# Reviewing a nanobody against a Pleosporomycetidae TPR-like protein

The surface under this nanobody (VHH) was a largely helical face of a TPR-like protein from Pleosporomycetidae, where a patch of leucines lay between charged side chains. The target sequence may represent a single domain of that protein.

Target sequence: MYQRALQGKEKAGVPEHSILKELNNLGILYKNLGRLNEAEKMYQRALQGYEKAWGPEHTSTLNTVNNLGLLYADLGRHNEAEKMYHRALNGFEKRLGYEHERCRRLRRVLAALERSL

Starting nanobody: EVQLQASGGGLVQPGGSLRLSCAASGITSSILAISWYRQAPGKQREVVATIIRSGYTFYQDSVEGRFTISRDMAKNTVYLQMNSLKPEDTAVYFCNAIARTGRGGSYWGQGTQVTVSS

Backbone model:
């Protein structure tokens, strides 16, 4: 019934972009509610779909990678946060340029994280 | 505000089926996701299945293929059809809603016991 209509929104086992955006937004909401483990699961599902359908350096992929970095920092998982921030930064530098304001902010976030250890 | 009422638990034999219901009331148009969780004695509560606003569904690996989450929009009710039940499915089942009410909210229903025993 309703499930069958939604399964028609998948392409090769990957949810459509609108569903991946919905999952990413739920991740943000779960994080704001303090439901950090649920937030991680939502972001990971969104990330897996974005990577498969749009590639590892697509803007939507990189936005979700950045969100995971923020979440891991809140969880105290600093090594994982650092890996996510580096991935997001490398991708945004390629797409937006080294001096883009988003890249400058991300470098400041990384520097602060690495100092706090 | 959202209120949830879960029902449909019971005692079944292994291989049996049950259908749980989670009836939502209040500001139901604000609901963004409904999930079924379960908690066995001495275990942490774990998510079993989720249906999000668009109707997309996903499942814990151990229940995929056996459980189906669905909804009836007219009745504001989400169902969990549980087939091929196993003793390890024995737990109290809870439904949870995530809603955009003000700054966002999480709402829990009362639990319903599912017991799978020969």
């Amino acid at each position: 019934m309703y499930q069958r209509a939604l399964q028609g929104k998948e392409k090769a086992g990957v949810p459509e972009h609108s569903i991946l955006k919905e999952l990413n937004n739920l991740g943000i909401l779960y994080k704001n509610l303090g439901r950090l483990n649920e937030a991680e699961k939502m972001y990971q599902r969104a990330l897996q779909g974005y990577e498969k359908a749009w590639g590892p350096e697509h803007t939507s992929t990189l936005n979700t990678v950045n969100n995971l970095g923020l979440l891991y920092a809140d969880l105290g998982r600093h090594n994982e946060a650092e890996k996510m921030y580096h991935r997001a930064l490398n991708g945004f530098e390629k797409r937006l340029g080294y001096e883009h304001e988003r890249c400058r902010r991300l470098r400041r976030v990384l520097a602060a994280l690495e100092r706090s250890l | 505000e959202v209120q949830l009422q879960a029902s449909g638990g019971g005692l079944v034999q292994p291989g049996g089926s049950l259908r749980l219901s989670c009836a939502a009331s209040g500001i139901t148009s604000s609901i963004l996701a409904i999930s079924w969780y379960r908690q066995a004695p001495g275990k942490q509560r774990e998510v079993v299945a989720t249906i999000i606003r668009s109707g997309y569904t996903f499942y814990q690996d151990s229940v995929e293929g056996r459980f189906t989450i669905s909804r009836d929009m007219a009745k504001n009710t989400v169902y969990l059809q549980m087939n091929s039940l196993k003793p390890e499915d024995t737990a109290v089942y809870f439904c949870n809603a995530i809603a955009r009410t003000g700054r966002g909210g999480s709402y829990w229903g009362q639990g319903t016991q599912v017991t799978v025993s020969s």

All structures and outcomes here were computed, and none was confirmed by experiment. Residues are numbered sequentially along each chain, not by an antibody scheme.

At the start, the binder's A33 (CDR1), I52 and F58 (CDR2) and I98 (CDR3) covered the hydrophobic patch. CDR2 also made hydrogen bonds to target E22, while framework Y37 bonded to target R35 and E38. Each step changed the reference, meaning the best design up to that point, and was compared with it.

## Step 1: S54T

S54, in CDR2, bonded to target Y2 and E22 through its backbone and to E22 through its side chain. With S54T, predicted affinity fell sharply. The variant could not be placed reliably on the target. Threonine keeps the hydroxyl but adds a branch beside the backbone, which this tight turn probably could not accommodate.

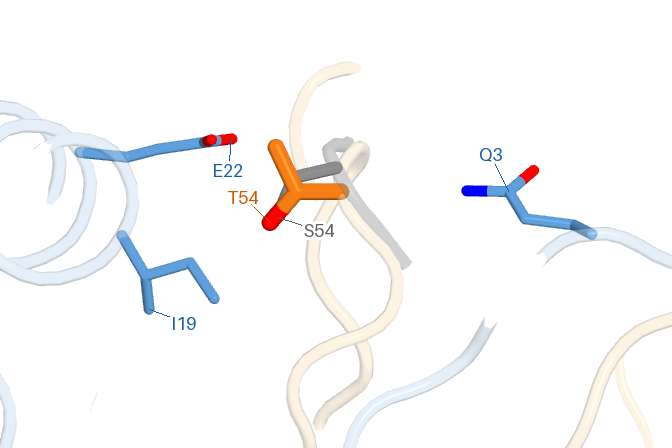
S54T near target Q3, I19 and E22, with the old side chain gray, the new one orange and target residues blue. The close-ups each come from a single predicted structure, whose polar contacts are dashed; the description keeps to bonds found in a majority of the models.

## Step 2: I52H, R53Y and Y56L

In CDR2, I52 lay against target E22, L23 and L26, the R53 backbone bonded to E22, and Y56 covered target P15 and I19. Together, the changes severely impaired predicted binding. No dependable binding geometry emerged. A polar histidine among the leucines was a plausible cause, but its effect could not be separated from the others.

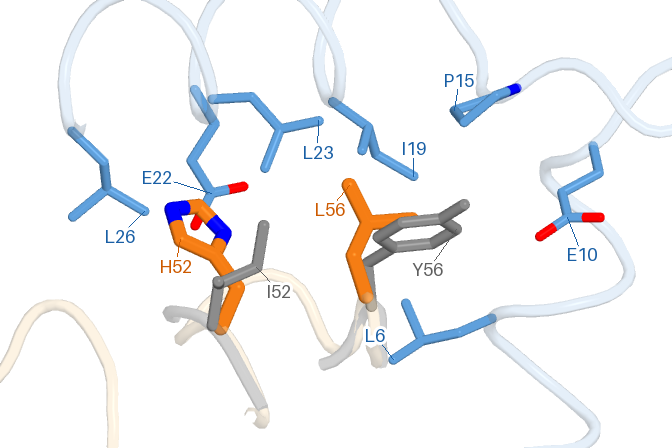
I52H and Y56L laid onto the earlier design's pose, with target E10, P15, I19, E22, L23 and L26.

## Step 3: N96I

N96, at the base of CDR3, only grazed target R35. The binder bearing N96I was predicted to engage the target less tightly than the reference. Its placement became uncertain. Isoleucine cannot accept a hydrogen bond from arginine, although so faint an original contact did not fully explain the loss.

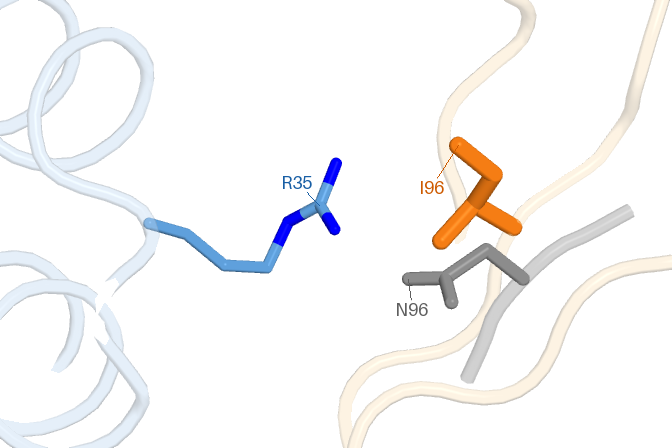
N96I beside target R35.

## Step 4: L32M, A33Y and S54L

In CDR1, L32 brushed target E22, L26 and L29, and A33 rested on L26; in CDR2, S54 bonded to target Y2 and E22. With all three changed, computed affinity dropped steeply. The complex had no well-defined arrangement. Positions 33 and 54 both gained considerable bulk, so crowding was likely, though no single change could be blamed.

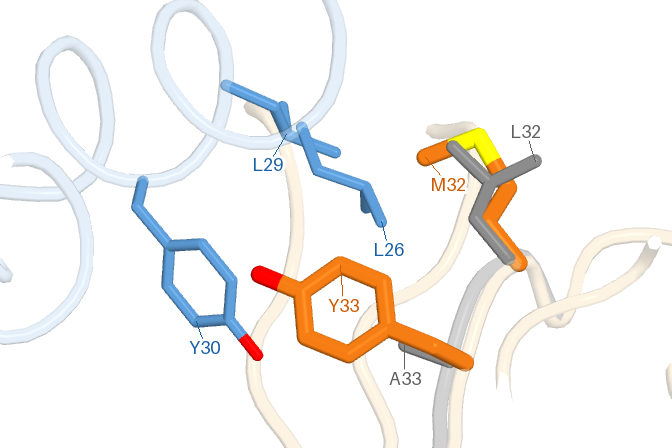
A33Y and L32M laid onto the earlier design's pose, with target L26, L29 and Y30.

## Step 5: A33V, I52N and S54T

Binder A33 and I52 shared target L26, with I52 also reaching E22 and L23, and S54 bonded to target Y2 and E22. The combination did heavy damage to predicted binding. Again the binder found no trustworthy position. S54T had been enough for such a loss in step 1, so little could be learned about the valine or asparagine.

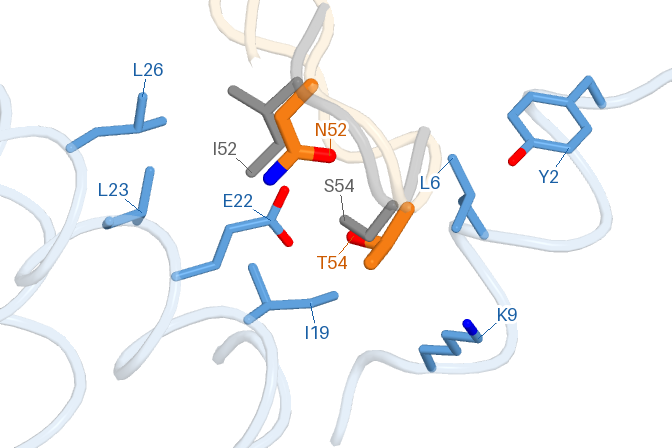
I52N and S54T laid onto the earlier design's pose, with target Y2, I19, E22, L23 and L26.

## Step 6: G105S

G105, in CDR3, made only glancing contact with target L33. The binder bearing G105S was predicted to hold the target more tightly and became the reference.

The serine was just as marginal a contact, but binder R103 gained backbone and side-chain hydrogen bonds to target N32, and binder Y56 gained one to target E10. Serine is less flexible than glycine and may have steadied CDR3 with R103 facing its partner.

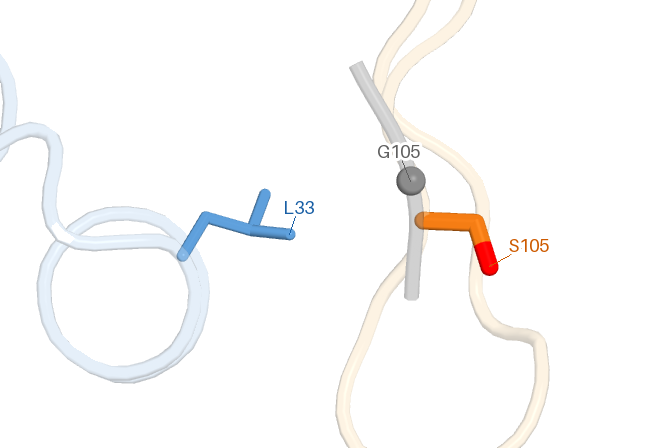
G105S beside target L33.

## Step 7: I51S, N96R and S106W

I51, in CDR2, had no consistent contact with the target. In CDR3, N96 and S106 both bonded to target R35 in this reference, and S106 also lay against target L33. With these changes, predicted affinity fell a long way. No reliable complex was obtained. Arginine at 96 would face another positive charge, tryptophan would crowd the same corner, and I51S may have loosened the nanobody's core; any of these could have contributed.

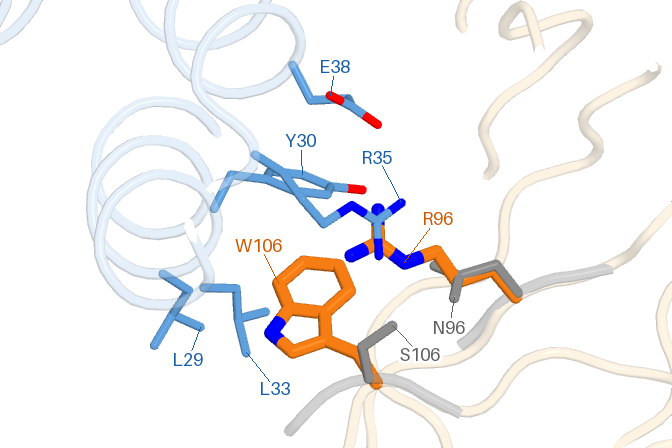
S106W and N96R laid onto the earlier design's pose, with target L29, Y30, L33, R35 and E38.

## Step 8: A33L, T57K and F58Y

Binder A33 sat on target L26, while in CDR2, T57 touched target Q7 and F58 lay across target M42 and R45. This set impaired predicted binding.

The new leucine reached target L26 and Y30, the tyrosine kept the phenylalanine's partners, and the lysine made no lasting contact. The binder shifted, bringing its L32 against target L26 and breaking the bond from its Y56 to target E10. Extra bulk at 33 may have moved it, but that change was not tested alone.

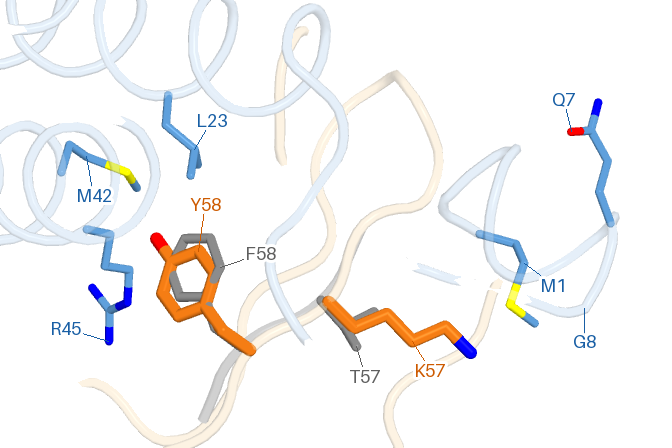
F58Y and T57K with target Q7, G8, L23, M42 and R45.

## Step 9: S105Y

S105, in CDR3, skimmed target L33. The binder bearing S105Y was predicted to engage the target far less tightly than the reference. The ring added no real contact with L33, and binder R103 lost its hydrogen bonds to target N32. Taken with step 6, this suggested that position 105 shaped the loop, with serine a better fit than either flexible glycine or bulky tyrosine.

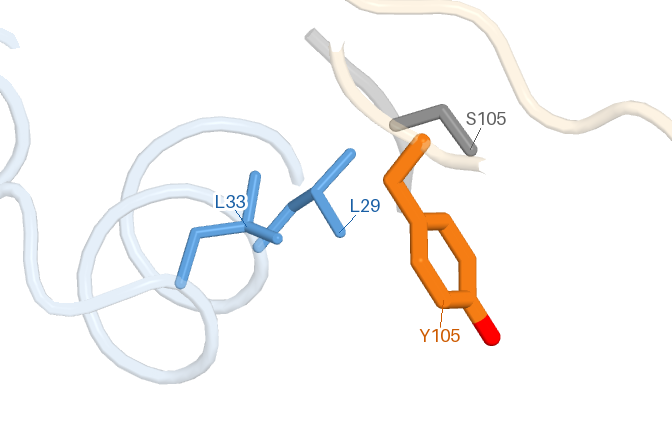
S105Y with target L29 and L33.

## Step 10: R100Q

R100, in CDR3, made no persistent contact with the target. With R100Q, predicted affinity rose, and the variant became the reference.

The glutamine bonded to target N25 and settled against target L29, although binder Y56 lost its bond to target E10. A shorter, neutral amide probably suited this edge of the leucine patch, pairing with the asparagine without bringing a charge against the leucine.

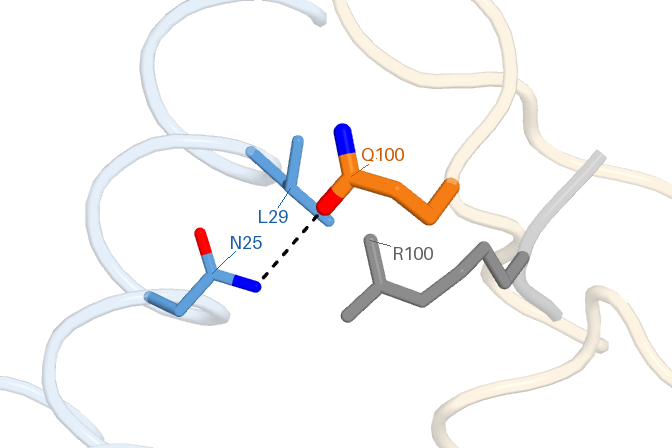
R100Q with target N25 and L29.

## Step 11: R53K

R53, in CDR2, bonded to target E22 through its backbone. R53K left predicted binding essentially unmoved and was not kept. Lysine preserved both the backbone bond and the positive charge, so the interface probably had no particular need for arginine's guanidinium group.

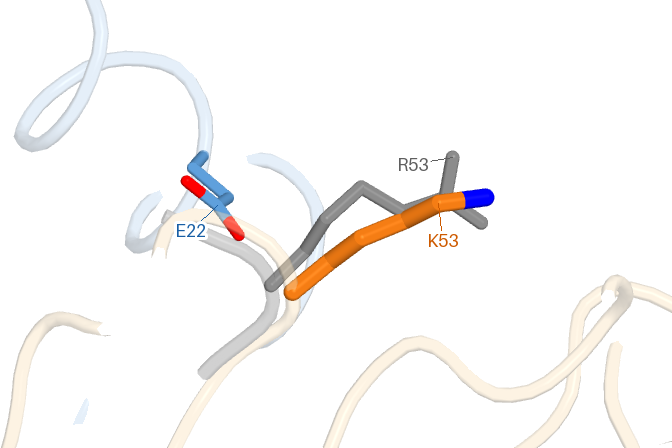
R53K beside target E22.

## Step 12: A33Y

A33, in CDR1, rested its methyl group on target L26. The binder bearing A33Y was predicted to grip the target much more weakly than the reference.

The tyrosine reached target L26 and L29, but the binder was displaced. Its I52 left L26, and its R53 and S54 lost their backbone bonds to target E22. The ring apparently acted as a wedge that lifted CDR2 away, consistent with the losses in every earlier variant that enlarged position 33.

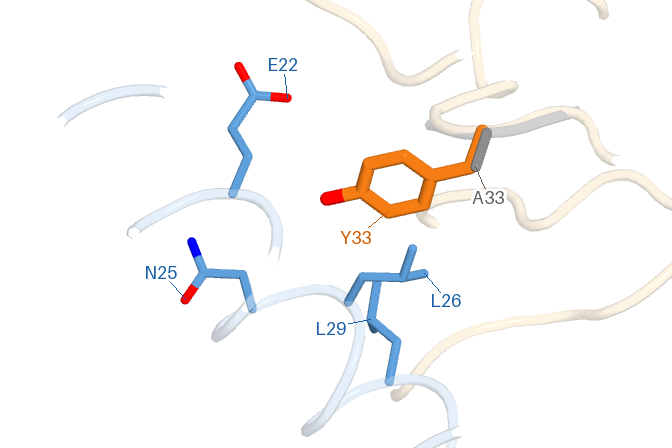
A33Y with target E22, N25, L26 and L29, the old binder laid onto the new pose.

## Step 13: Y59F

Y59, at the end of CDR2, lightly touched target R45. With Y59F, predicted affinity held about steady, and the reference stayed as it was. The phenylalanine brushed target G8 and R45, suggesting that the hydroxyl had contributed little at this outlying position.

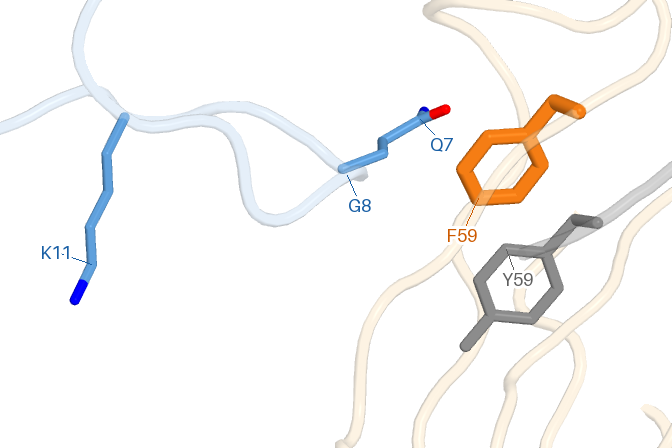
Y59F with target Q7, G8 and K11.

## Step 14: L32Q, S54G and T57A

In CDR1, L32 grazed target N25, L26 and L29. In CDR2, S54 bonded to target E22 through both backbone and side chain, and T57 by then had no stable contact. The combination improved predicted binding and became the reference.

Binder Q32 lay firmly against target L29, G54 kept the backbone bond to E22, and A57 just reached target L6. Binder I52 also gained contact with target I19, and framework T68 with target Q3. Smaller side chains may have let CDR2 sit closer, though the credit belonged to the set. The serine hydroxyl, at least, was dispensable in this combination.

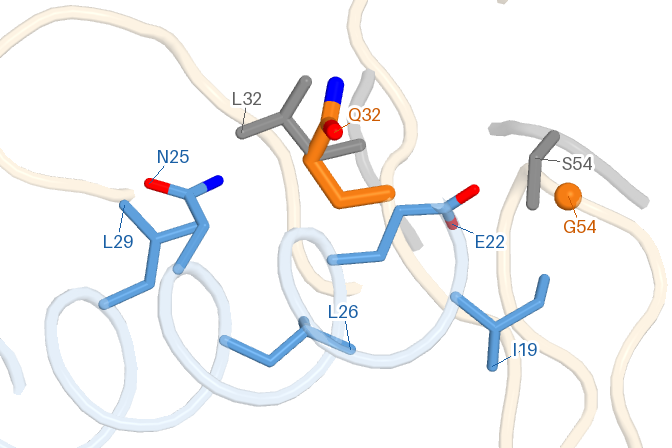
S54G and L32Q with target I19, E22, N25, L26 and L29.

## Step 15: I52R

I52, in CDR2, was now nestled among target I19, E22, L23 and L26. The binder bearing I52R was predicted to engage the target far more weakly than the reference. It could not be positioned with any certainty. Although E22 was nearby, the site was mainly hydrophobic and probably could not house a long, charged side chain. The earlier histidine and asparagine variants agreed, though both carried other changes.

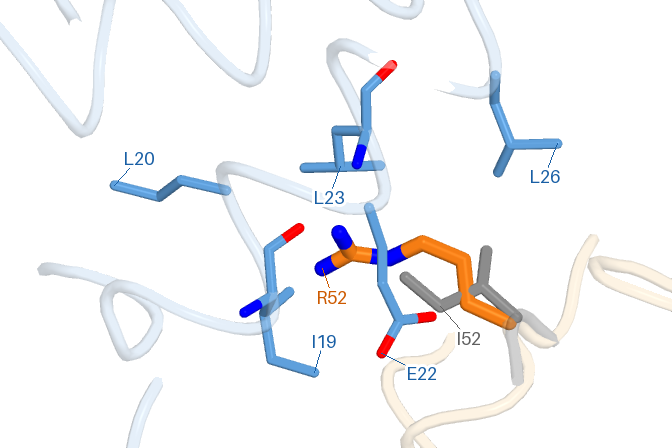
I52R laid onto the earlier design's pose, with target I19, L20, E22, L23 and L26.

## Step 16: S106Y

S106, in CDR3, lay against target L33 and bonded to target R35. With S106Y, predicted affinity fell.

The ring touched both residues but did not keep the hydrogen bond. Elsewhere, binder Q100 lost its bond to target N25, I98 left target L26, and T68 left target Q3. Tyrosine likely carried its hydroxyl too far out for R35 and disturbed the seating of CDR3.

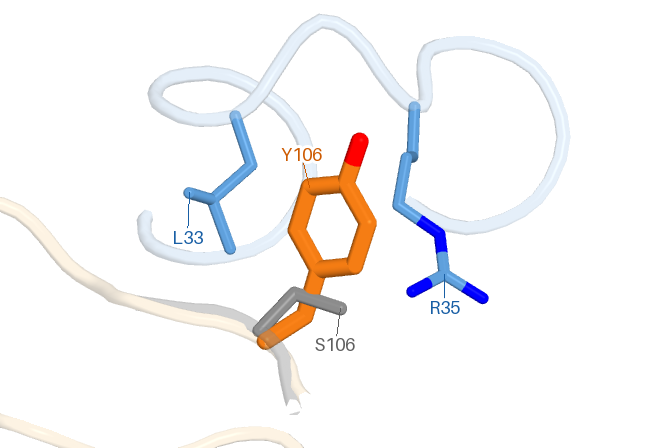
S106Y with target L33 and R35.

## Step 17: N96I

N96, at the base of CDR3, made a hydrogen bond to target R35 in this reference. N96I impaired predicted binding, as it had in step 3.

This time the contacts could be read: isoleucine only grazed R35, binder S106 also lost its bond to that arginine, and binder T68 came away from target Q3. The asparagine probably helped hold R35 where the serine could reach it.

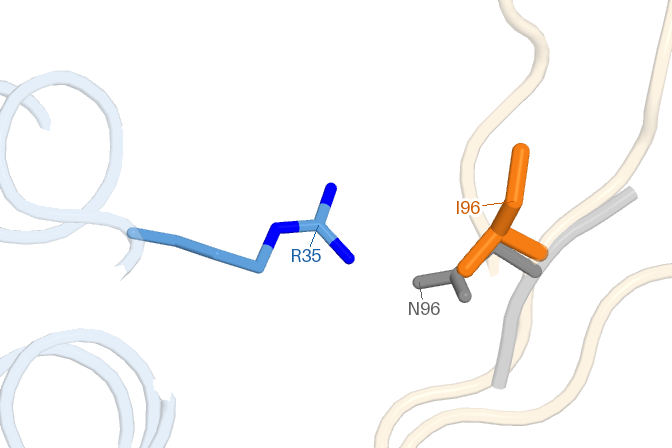
N96I next to target R35.

## The resulting design

The best design overall came from step 14 and carried L32Q, S54G, T57A, R100Q and G105S. Its predicted binding was far better than that of the starting nanobody, and its interface was modelled with confidence.

Final nanobody: EVQLQASGGGLVQPGGSLRLSCAASGITSSIQAISWYRQAPGKQREVVATIIRGGYAFYQDSVEGRFTISRDMAKNTVYLQMNSLKPEDTAVYFCNAIAQTGRGSSYWGQGTQVTVSS

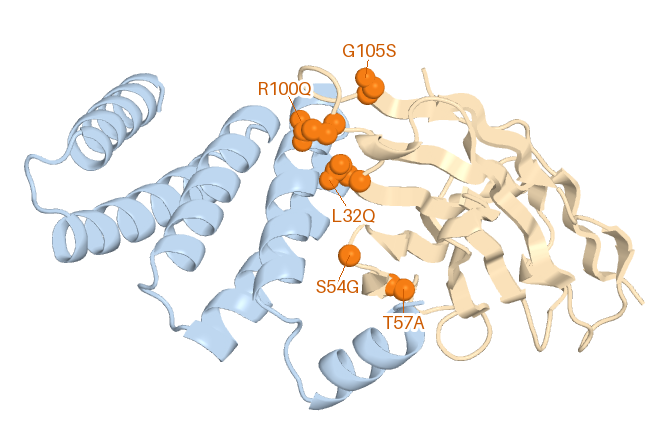
The whole final complex, with the target pale blue, the binder pale orange and side chains that differ from the start as orange spheres.

## What the predictions favored

At the center, the predictions favored a close hydrophobic fit over target I19, L23, L26, L29 and Y30. That meant a small side chain at binder position 33 and aliphatic ones at 52 and 98. The binder's aromatic Y56 and F58 extended the cover to target P15, M42 and R45, although position 98 was never varied and these aromatics were changed only in combinations.

Around that center, the predictions favored compact polar groups. Target E22 took backbone bonds from binder positions 53 and 54, with arginine or lysine at 53 and serine or glycine at 54. Target R35 was held by binder Y37, N96 and S106. Binder Q100 paired with target N25, and S105 appeared to help R103 reach target N32.

The changes to avoid were bulk at binder positions 33, 105 and 106, branching at 54, a charge at 52, and the loss of a hydrogen-bond acceptor at 96. Larger side chains sometimes touched more of the target, but in these models they cost hydrogen bonds elsewhere in the interface.